The target is a DUF7674 domain-containing protein from Spirosoma. Its site is a largely helical surface with an adjoining loop, where hydrophobic side chains lie among charged ones, and the binder is a nanobody. All structures and binding changes described here are computed predictions rather than laboratory measurements.

Target sequence: MEDVIHKTELLSLLINRLPESREEFMGLPQETSIHVTLHLLSEVTVKLAHQHKHLALERCLLTAEEVLINGDKQVSDAFCTVYMYQLSMLMRHRDADSELIHRLLPYGLRTEYQRQLTAGLS

Starting nanobody: EVQLVESGGGVVQPGRSLRLSCAASGFPFNKFSMHWVRQAPGKGLEWIGNILFFGKANYNPSLKSLVTISRDDSTNTLYLQMNSLRAEDTAIYYCARGFGFGSLAGLDYWGKGTLVTVSS

Backbone model:
């Protein structure tokens, strides 16, 4: 099996990797766009932080990083424009949930976050 | 069929408060995040905030101190409380269903809107 994640595999990957949030993703229709799926992932990330589920949050963020790094062009572009953008909007508030997410960002997500801050200034 | 019906708009004097409601039907309301969006005359759409399916509200930073979003899952109703209203708050206010923060791309169903006019 190739390591590349295509759009048709994104939802099943999230269901498999994120058992604590399986029901949220299983509630989406099979034909749901990857954009809607990635918006939901951003809300799941906030939920895990809000509920203080640190291990599940770390797993969620590592799964998100896998999508960024291993997604094909369409998936990785959508990931950056949807998920990372949504997190950057959230992290501007610096509330307790966003501070926890920021502290736990894996290297790849943190690098992309910083890249988006630089691009947003231009 | 998904339906979102806003109410509570009207003419209100500056400095006063107003609460808008959005009655939702046709979907499992408690499984969805809900959003408020507004459009002032001659302007684009402005995301006000959301309340997530688990009850946490998030706000456009420029409006955070002026608004409160809440939901009642037992009556399938979304609320927007607006305080210290000013003429610049004159707009059509929409409720919408979907996911995300600040982006309108995750919103799949919208109400018809309710007009709020802030005038002395």

Residues are numbered sequentially along each chain, without an antibody numbering scheme. In the starting model, the nanobody's S33 in CDR1 and the backbone of G100 in CDR3 hydrogen-bond to target E43. Around them, L52, F53 and F54 in CDR2 and F99 and F101 in CDR3 supply hydrophobic packing. Each variant is made from the baseline, the best design so far, which is initially this nanobody.

Predicted binding after S33M and G100S remains comparable, so the baseline stands. Methionine 33 lies against target E43 and keeps a hydrogen bond to it through the backbone, while serine 100 loses the glycine's bond. The nanobody shifts and picks up contacts with target E24, V36 and L40, which may offset that loss.

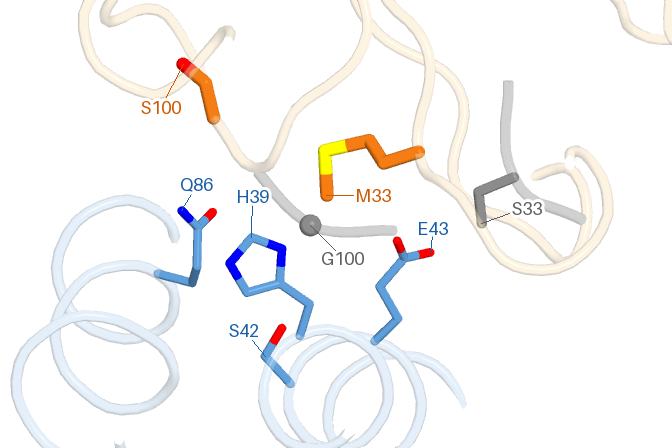
S33M and G100S are shown with old side chains in gray, new ones in orange, and target H39, S42, E43 and Q86 in blue. Each close-up shows one of several predicted models, with close polar atoms joined by dashes; the text counts only contacts that most of the models share.

Computed against the baseline, F54I with N58R in CDR2 is strongly negative for binding. F54 had rested on target V46, K47 and H50, whereas N58 only grazed L90. The variant has no reliable predicted placement, so its contacts are unknown. Branched isoleucine may cover that patch less well than a flat ring, but the arginine could also be responsible.

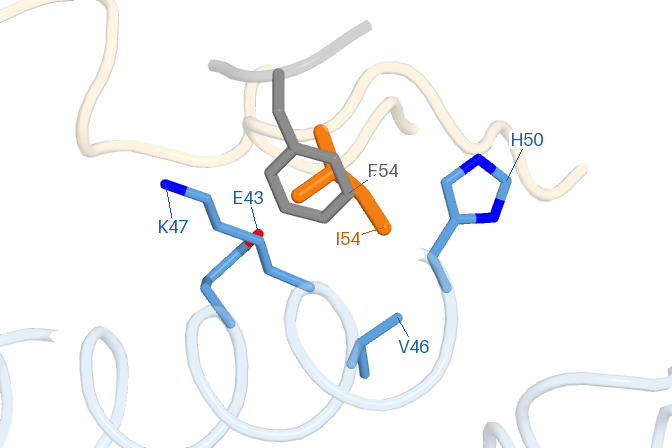
F54I is shown with target E43, V46, K47 and H50.

If you make F53M, K56L and F99L, predicted binding drops sharply, and no dependable pose emerges. F53 had packed against target E24 and K47, K56 had formed salt bridges with D95 and D97, and F99 had covered H39, L40 and E43. Two rings and a charge disappear together, so this variant cannot separate their costs.

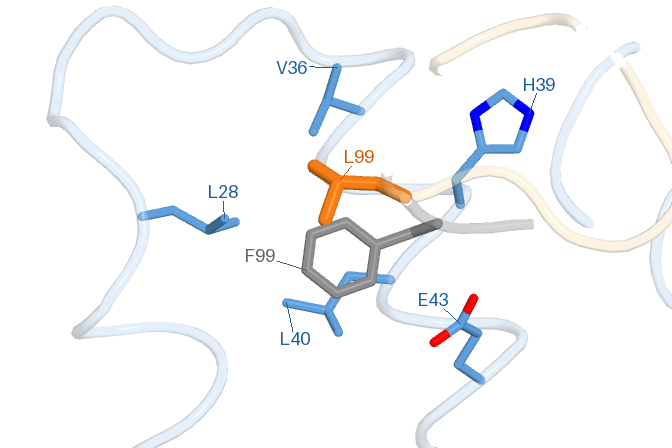
F99L is laid onto the baseline pose beside target V36, H39, L40 and E43.

Modelled binding after F54L and G102K deteriorates badly, leaving the nanobody's position uncertain. Leucine keeps position 54 hydrophobic but offers target H50 no aromatic face. In CDR3, G102 had only brushed target Q86 and M89, and a lysine there could crowd the interface or restrict the loop.

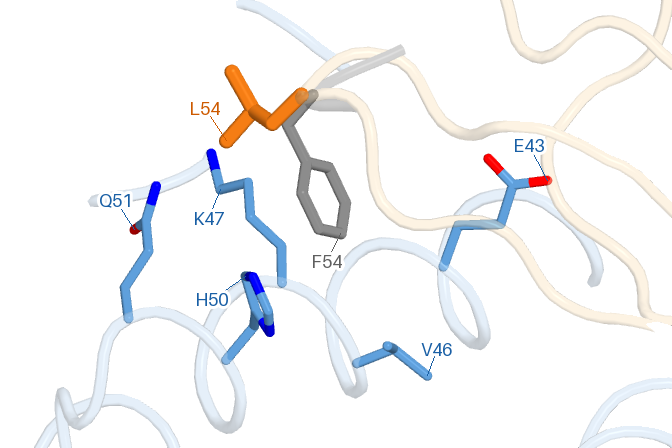
F54L is overlaid on the baseline pose with target V46, K47, H50 and Q51.

Computed against the baseline, K56L alone is flat for binding and is not kept. The leucine gives up the salt bridges to target D95 and D97 and the contact with V46, settling against H50 instead. Exposed salt bridges often contribute little because water competes for both charges. The earlier triple mutation therefore probably owed its loss to F53M, F99L or the combination.

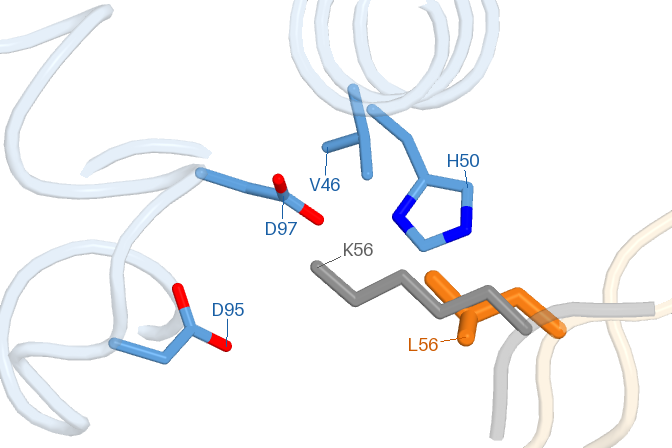
K56L appears with target V46, H50, D95 and D97.

If you make F54V and G100P, expected binding falls steeply, with no trustworthy pose to inspect. Valine is probably too short to span target V46, K47 and H50 as the phenylalanine did. Proline restricts the backbone and lacks an amide hydrogen, so it could also disrupt the bond from position 100 to target E43.

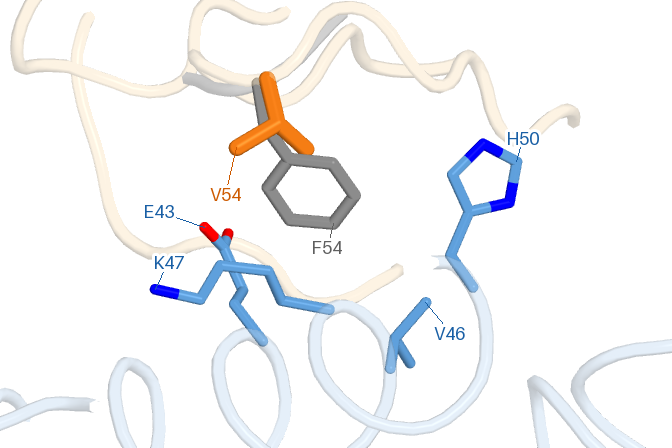
F54V is placed on the baseline pose near target E43, V46, K47 and H50.

Predicted binding after F54Y and F99L is much worse, and the complex cannot be modelled with confidence. Tyrosine preserves the ring that met target V46, K47 and H50, but adds a hydroxyl that needs room and a polar partner. Leucine reduces the surface available to target H39 and L40. Either change could be costly.

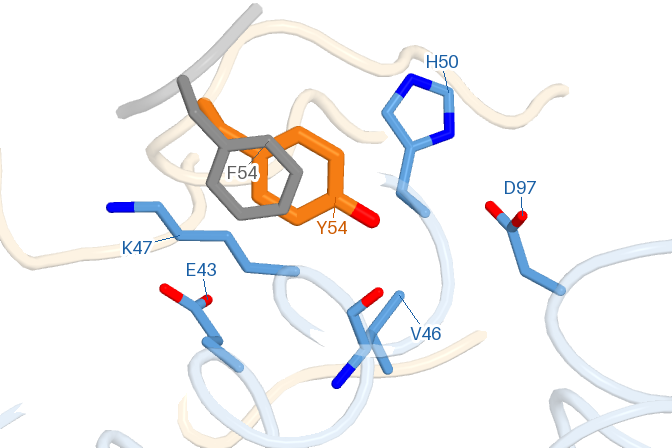
F54Y is shown among target V46, K47, H50 and D97.

Against the baseline, S33H, F54S and F99L together compute as strongly negative for binding. No reliable new contacts are available, but the old ones suggest reasons. Histidine puts a bulky ring where a small serine bonded to target E43, while the other two mutations strip aromatic packing from both sides of that glutamate.

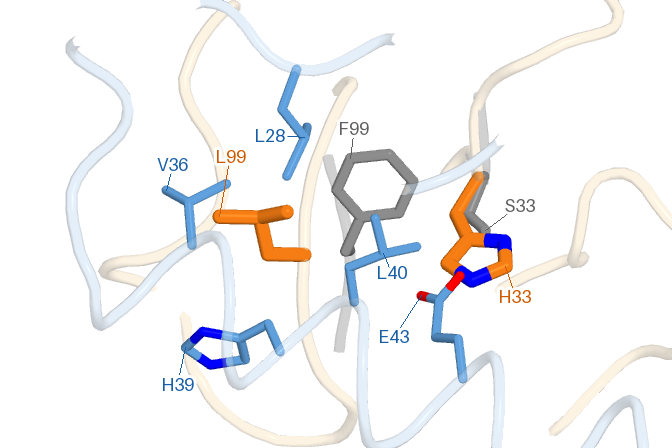
F99L and S33H are laid onto the baseline pose with target V36, H39, L40 and E43.

If you make G100Q and F101Y in CDR3, predicted binding stays put, and so does the baseline. Position 100 loses its backbone bond to target E43. The ring at 101 leaves target S42, E43, V46 and Q86 for L90 and H93 as the pose shifts. New contacts elsewhere, including a hydrogen bond from nanobody K31 to the backbone of target E24, may compensate.

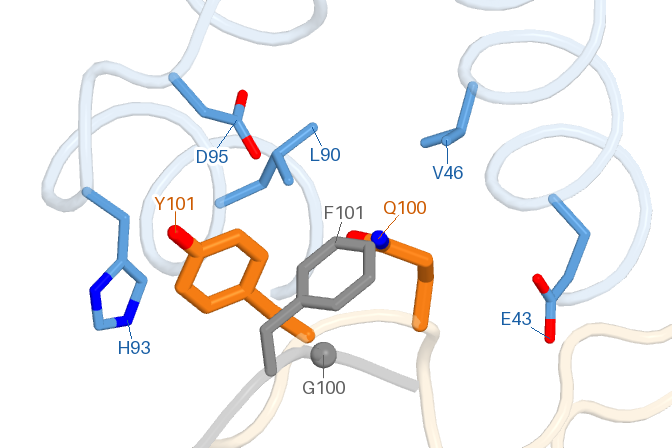
F101Y and G100Q are shown with target E43, V46, L90 and H93, with the old binder laid onto the new pose.

Predicted binding after N58Y improves greatly, and this variant becomes the baseline. Where the CDR2 asparagine scarcely reached target L90, tyrosine packs against L90 and H93 and hydrogen-bonds to D95. Its chemistry appears to suit this spot, offering a ring for the leucine and histidine and a polar tip for the aspartate. The pose also shifts: nanobody F53 gains target L40 and E43, while F99 trades those two for V36. Because the mutation comes alone, the gain can be assigned to it.

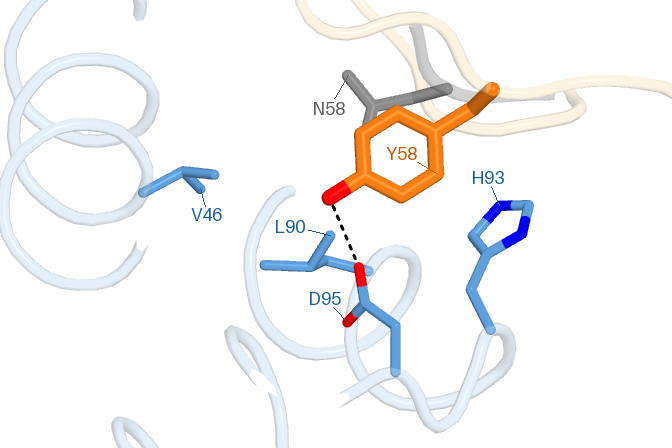
N58Y is shown with target V46, L90, H93 and D95.

Computed against this new baseline, S103M in CDR3 is flat for binding and is set aside. Serine lay at the edge of contact with target Y85 and M89, and methionine now packs against M89. An extra hydrophobic contact need not help, perhaps because holding a flexible side chain still has its own cost.

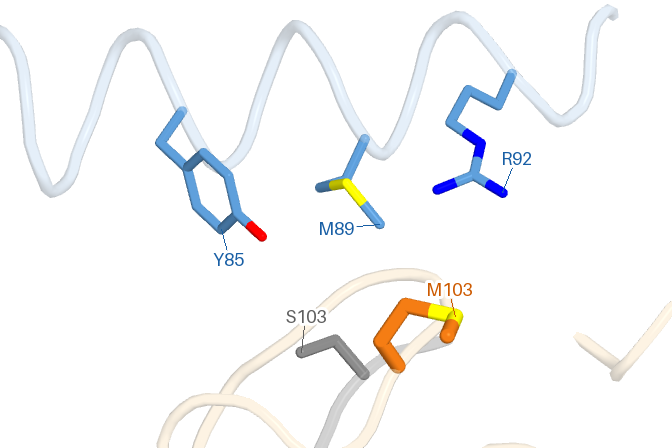
S103M appears beside target Y85, M89 and R92.

If you make S33H, F53N and F101I, modelled binding goes far down and no convincing pose remains. In the baseline, F53 spreads across target E24, L40, E43, V44 and K47, a surface that a small, polar asparagine is unlikely to cover. Added bulk at 33, or a branched side chain at 101 facing target Q86, M89 and L90, may also contribute.

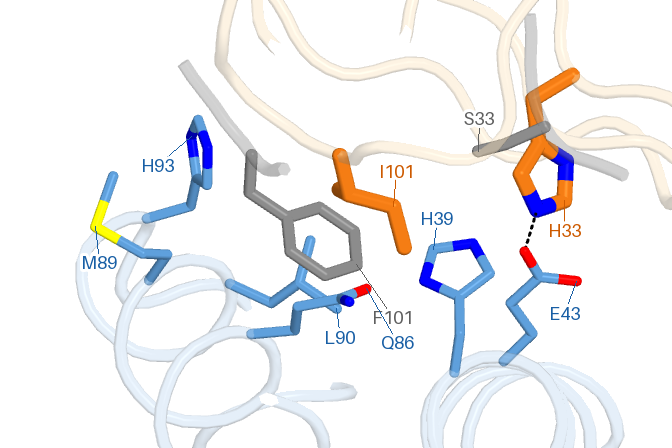
F101I and S33H are shown with target H39, E43, Q86, M89 and L90.

Predicted binding after L52Y and F53Y improves, and both mutations join N58Y in the baseline. Y52 keeps the leucine's contacts with target E43 and V46. Y53 touches less of the helix than F53 did, but still lies against target E24 and K47 and adds a hydrogen bond to E24. Nanobody F99 also regains target L40 and E43. The new bond plausibly helps, although neither tyrosine is tested alone.

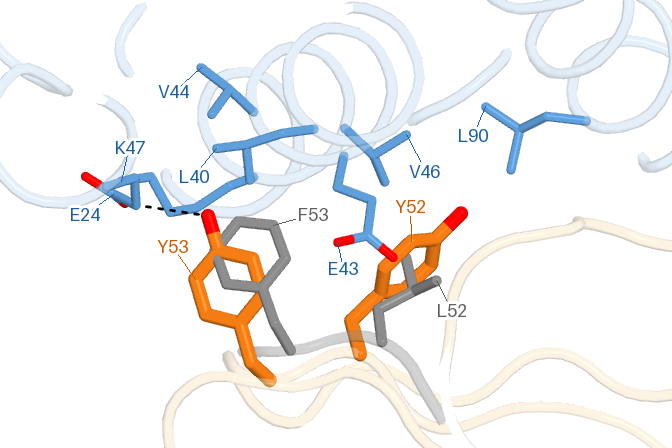
F53Y and L52Y are shown with target E24, E43, V46 and K47.

Computed against the updated baseline, F54Y with G98R is heavily negative for binding and yields no credible placement. The added hydroxyl may again sit poorly near target V46, K47 and H50. Alternatively, arginine may not fit in CDR3 where glycine just skimmed target E43, however attractive the opposite charges look.

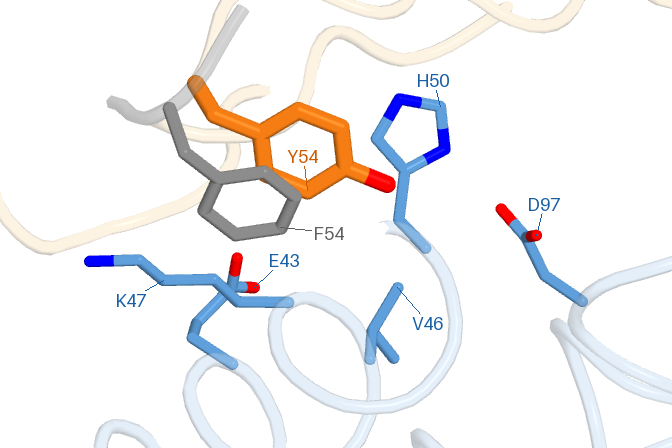
F54Y appears with target E43, V46, K47, H50 and D97.

If you make Y53R and F54N, expected binding plunges and the pose becomes uncertain. Both neighbouring CDR2 rings had lain against target K47, and both give way to polar side chains. Arginine could in principle pair with target E24, but it would also bring positive charge close to that lysine.

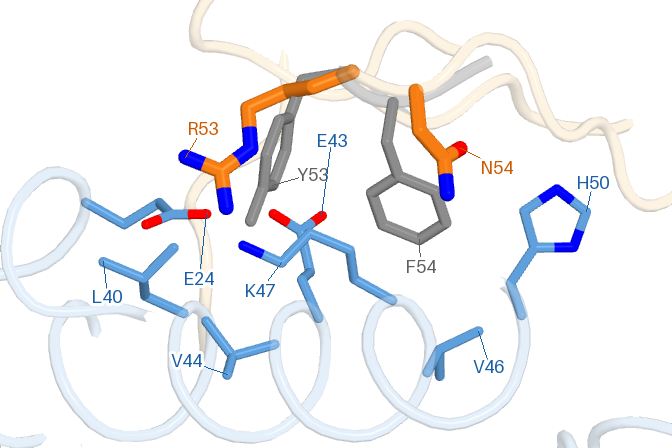
Y53R and F54N are overlaid on the baseline pose with target E24, V46, K47 and H50.

Modelled binding after F101L, S103N and G106S improves, so all three CDR3 mutations are carried forward. Leucine keeps the packing against target M89 and L90, lets go of H93 and gains a backbone hydrogen bond to Q86. Nanobody G100 also recovers its backbone bond to target E43. N103, previously a serine without a steady partner, only grazes target Q86, and position 106 stays at the fringe of H39. The loop may be better seated, but no single mutation can take the credit.

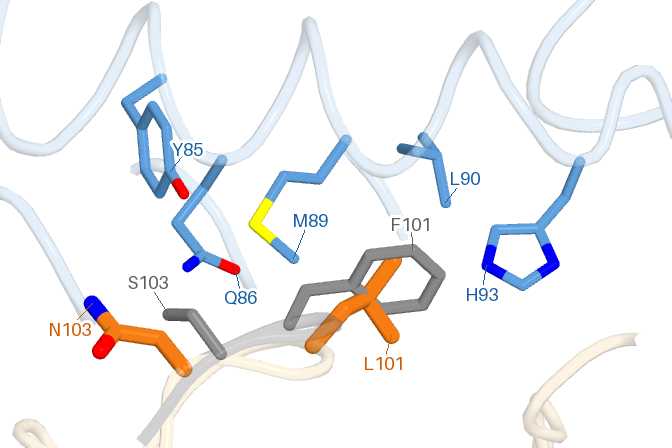
F101L and S103N are shown with target Y85, Q86, M89, L90 and H93.

Computed against that baseline, Y52F, Y53F and L101F together are strongly negative for binding. Without their hydroxyls, position 52 loses target V46 and position 53 loses its hydrogen bond to E24. F101 retains the leucine's contacts and adds target H93. This hints that the tyrosines matter, though such modest contact changes do not fully explain so large a loss.

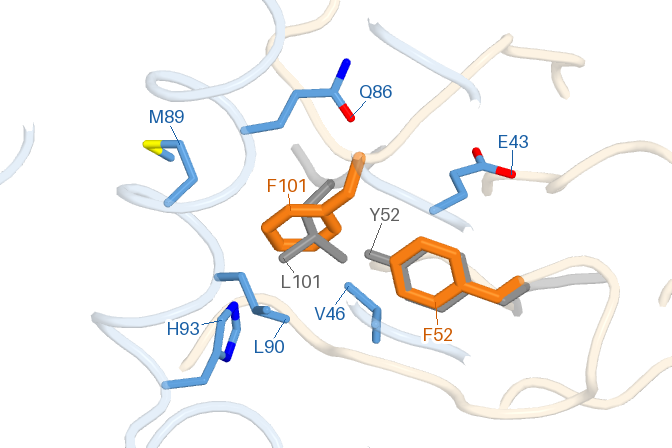
L101F and Y52F appear with target E43, V46, M89, L90 and H93.

If you make Y52L, F99L and L101Y, predicted binding goes down sharply, and the baseline is retained. L52 adds target L90 and Y101 hydrogen-bonds to H93. However, L99 packs only against target V36, with a backbone bond to H39, where F99 also covered H39, L40 and E43. Nanobody Y58 loses its hold on target D95, and K56 leaves H50. These losses apparently outweigh the new contacts.

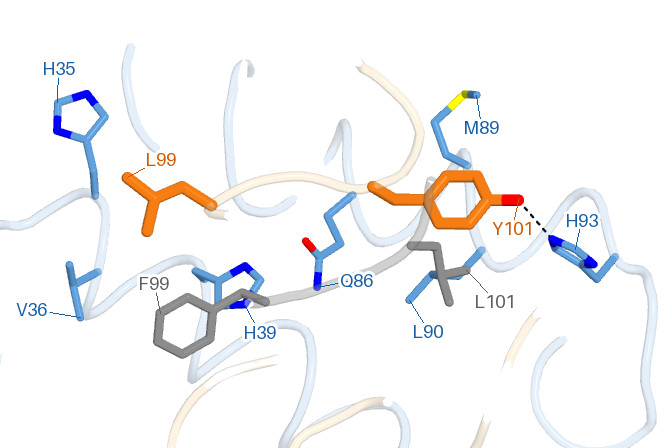
L101Y and F99L are shown with target V36, H39, Q86, M89 and H93.

The best design overall carries L52Y, F53Y, N58Y, F101L, S103N and G106S. It is predicted to bind far better than the start, and its interface is modelled with confidence.

Final nanobody: EVQLVESGGGVVQPGRSLRLSCAASGFPFNKFSMHWVRQAPGKGLEWIGNIYYFGKAYYNPSLKSLVTISRDDSTNTLYLQMNSLRAEDTAIYYCARGFGLGNLASLDYWGKGTLVTVSS

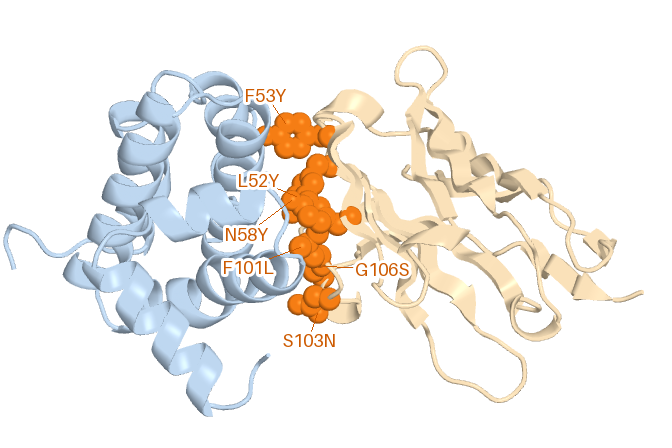
The whole final complex is shown with the target in pale blue, the nanobody in pale orange, and side chains that differ from the start as orange spheres.

Against this target, the predictions favor an aromatic CDR2 with hydroxyls placed near acidic partners. The clearest case is tyrosine at 58, which meets target L90, H93 and D95. Tyrosines at 52 and 53 are favored as a pair, covering target E43, V46 and K47 and bonding to E24. Phenylalanine is the safest choice at 54, against target V46, K47 and H50, and at 99, against V36, H39, L40 and E43. Every variant replacing either fares far worse in the predictions, although each carries other mutations too.

The favored design also keeps small residues at 33 and 100 that hydrogen-bond to target E43, and a leucine at 101, alongside N103 and S106, that packs against target M89 and L90 while its backbone bonds to Q86. The charge at 56 appears dispensable, at least in the starting design, and methionine at 103 adds no clear benefit. The predictions argue against removing the rings at 53, 54 and 99 and, more tentatively, against putting proline or long, charged side chains in place of the CDR3 glycines at 98, 100 and 102.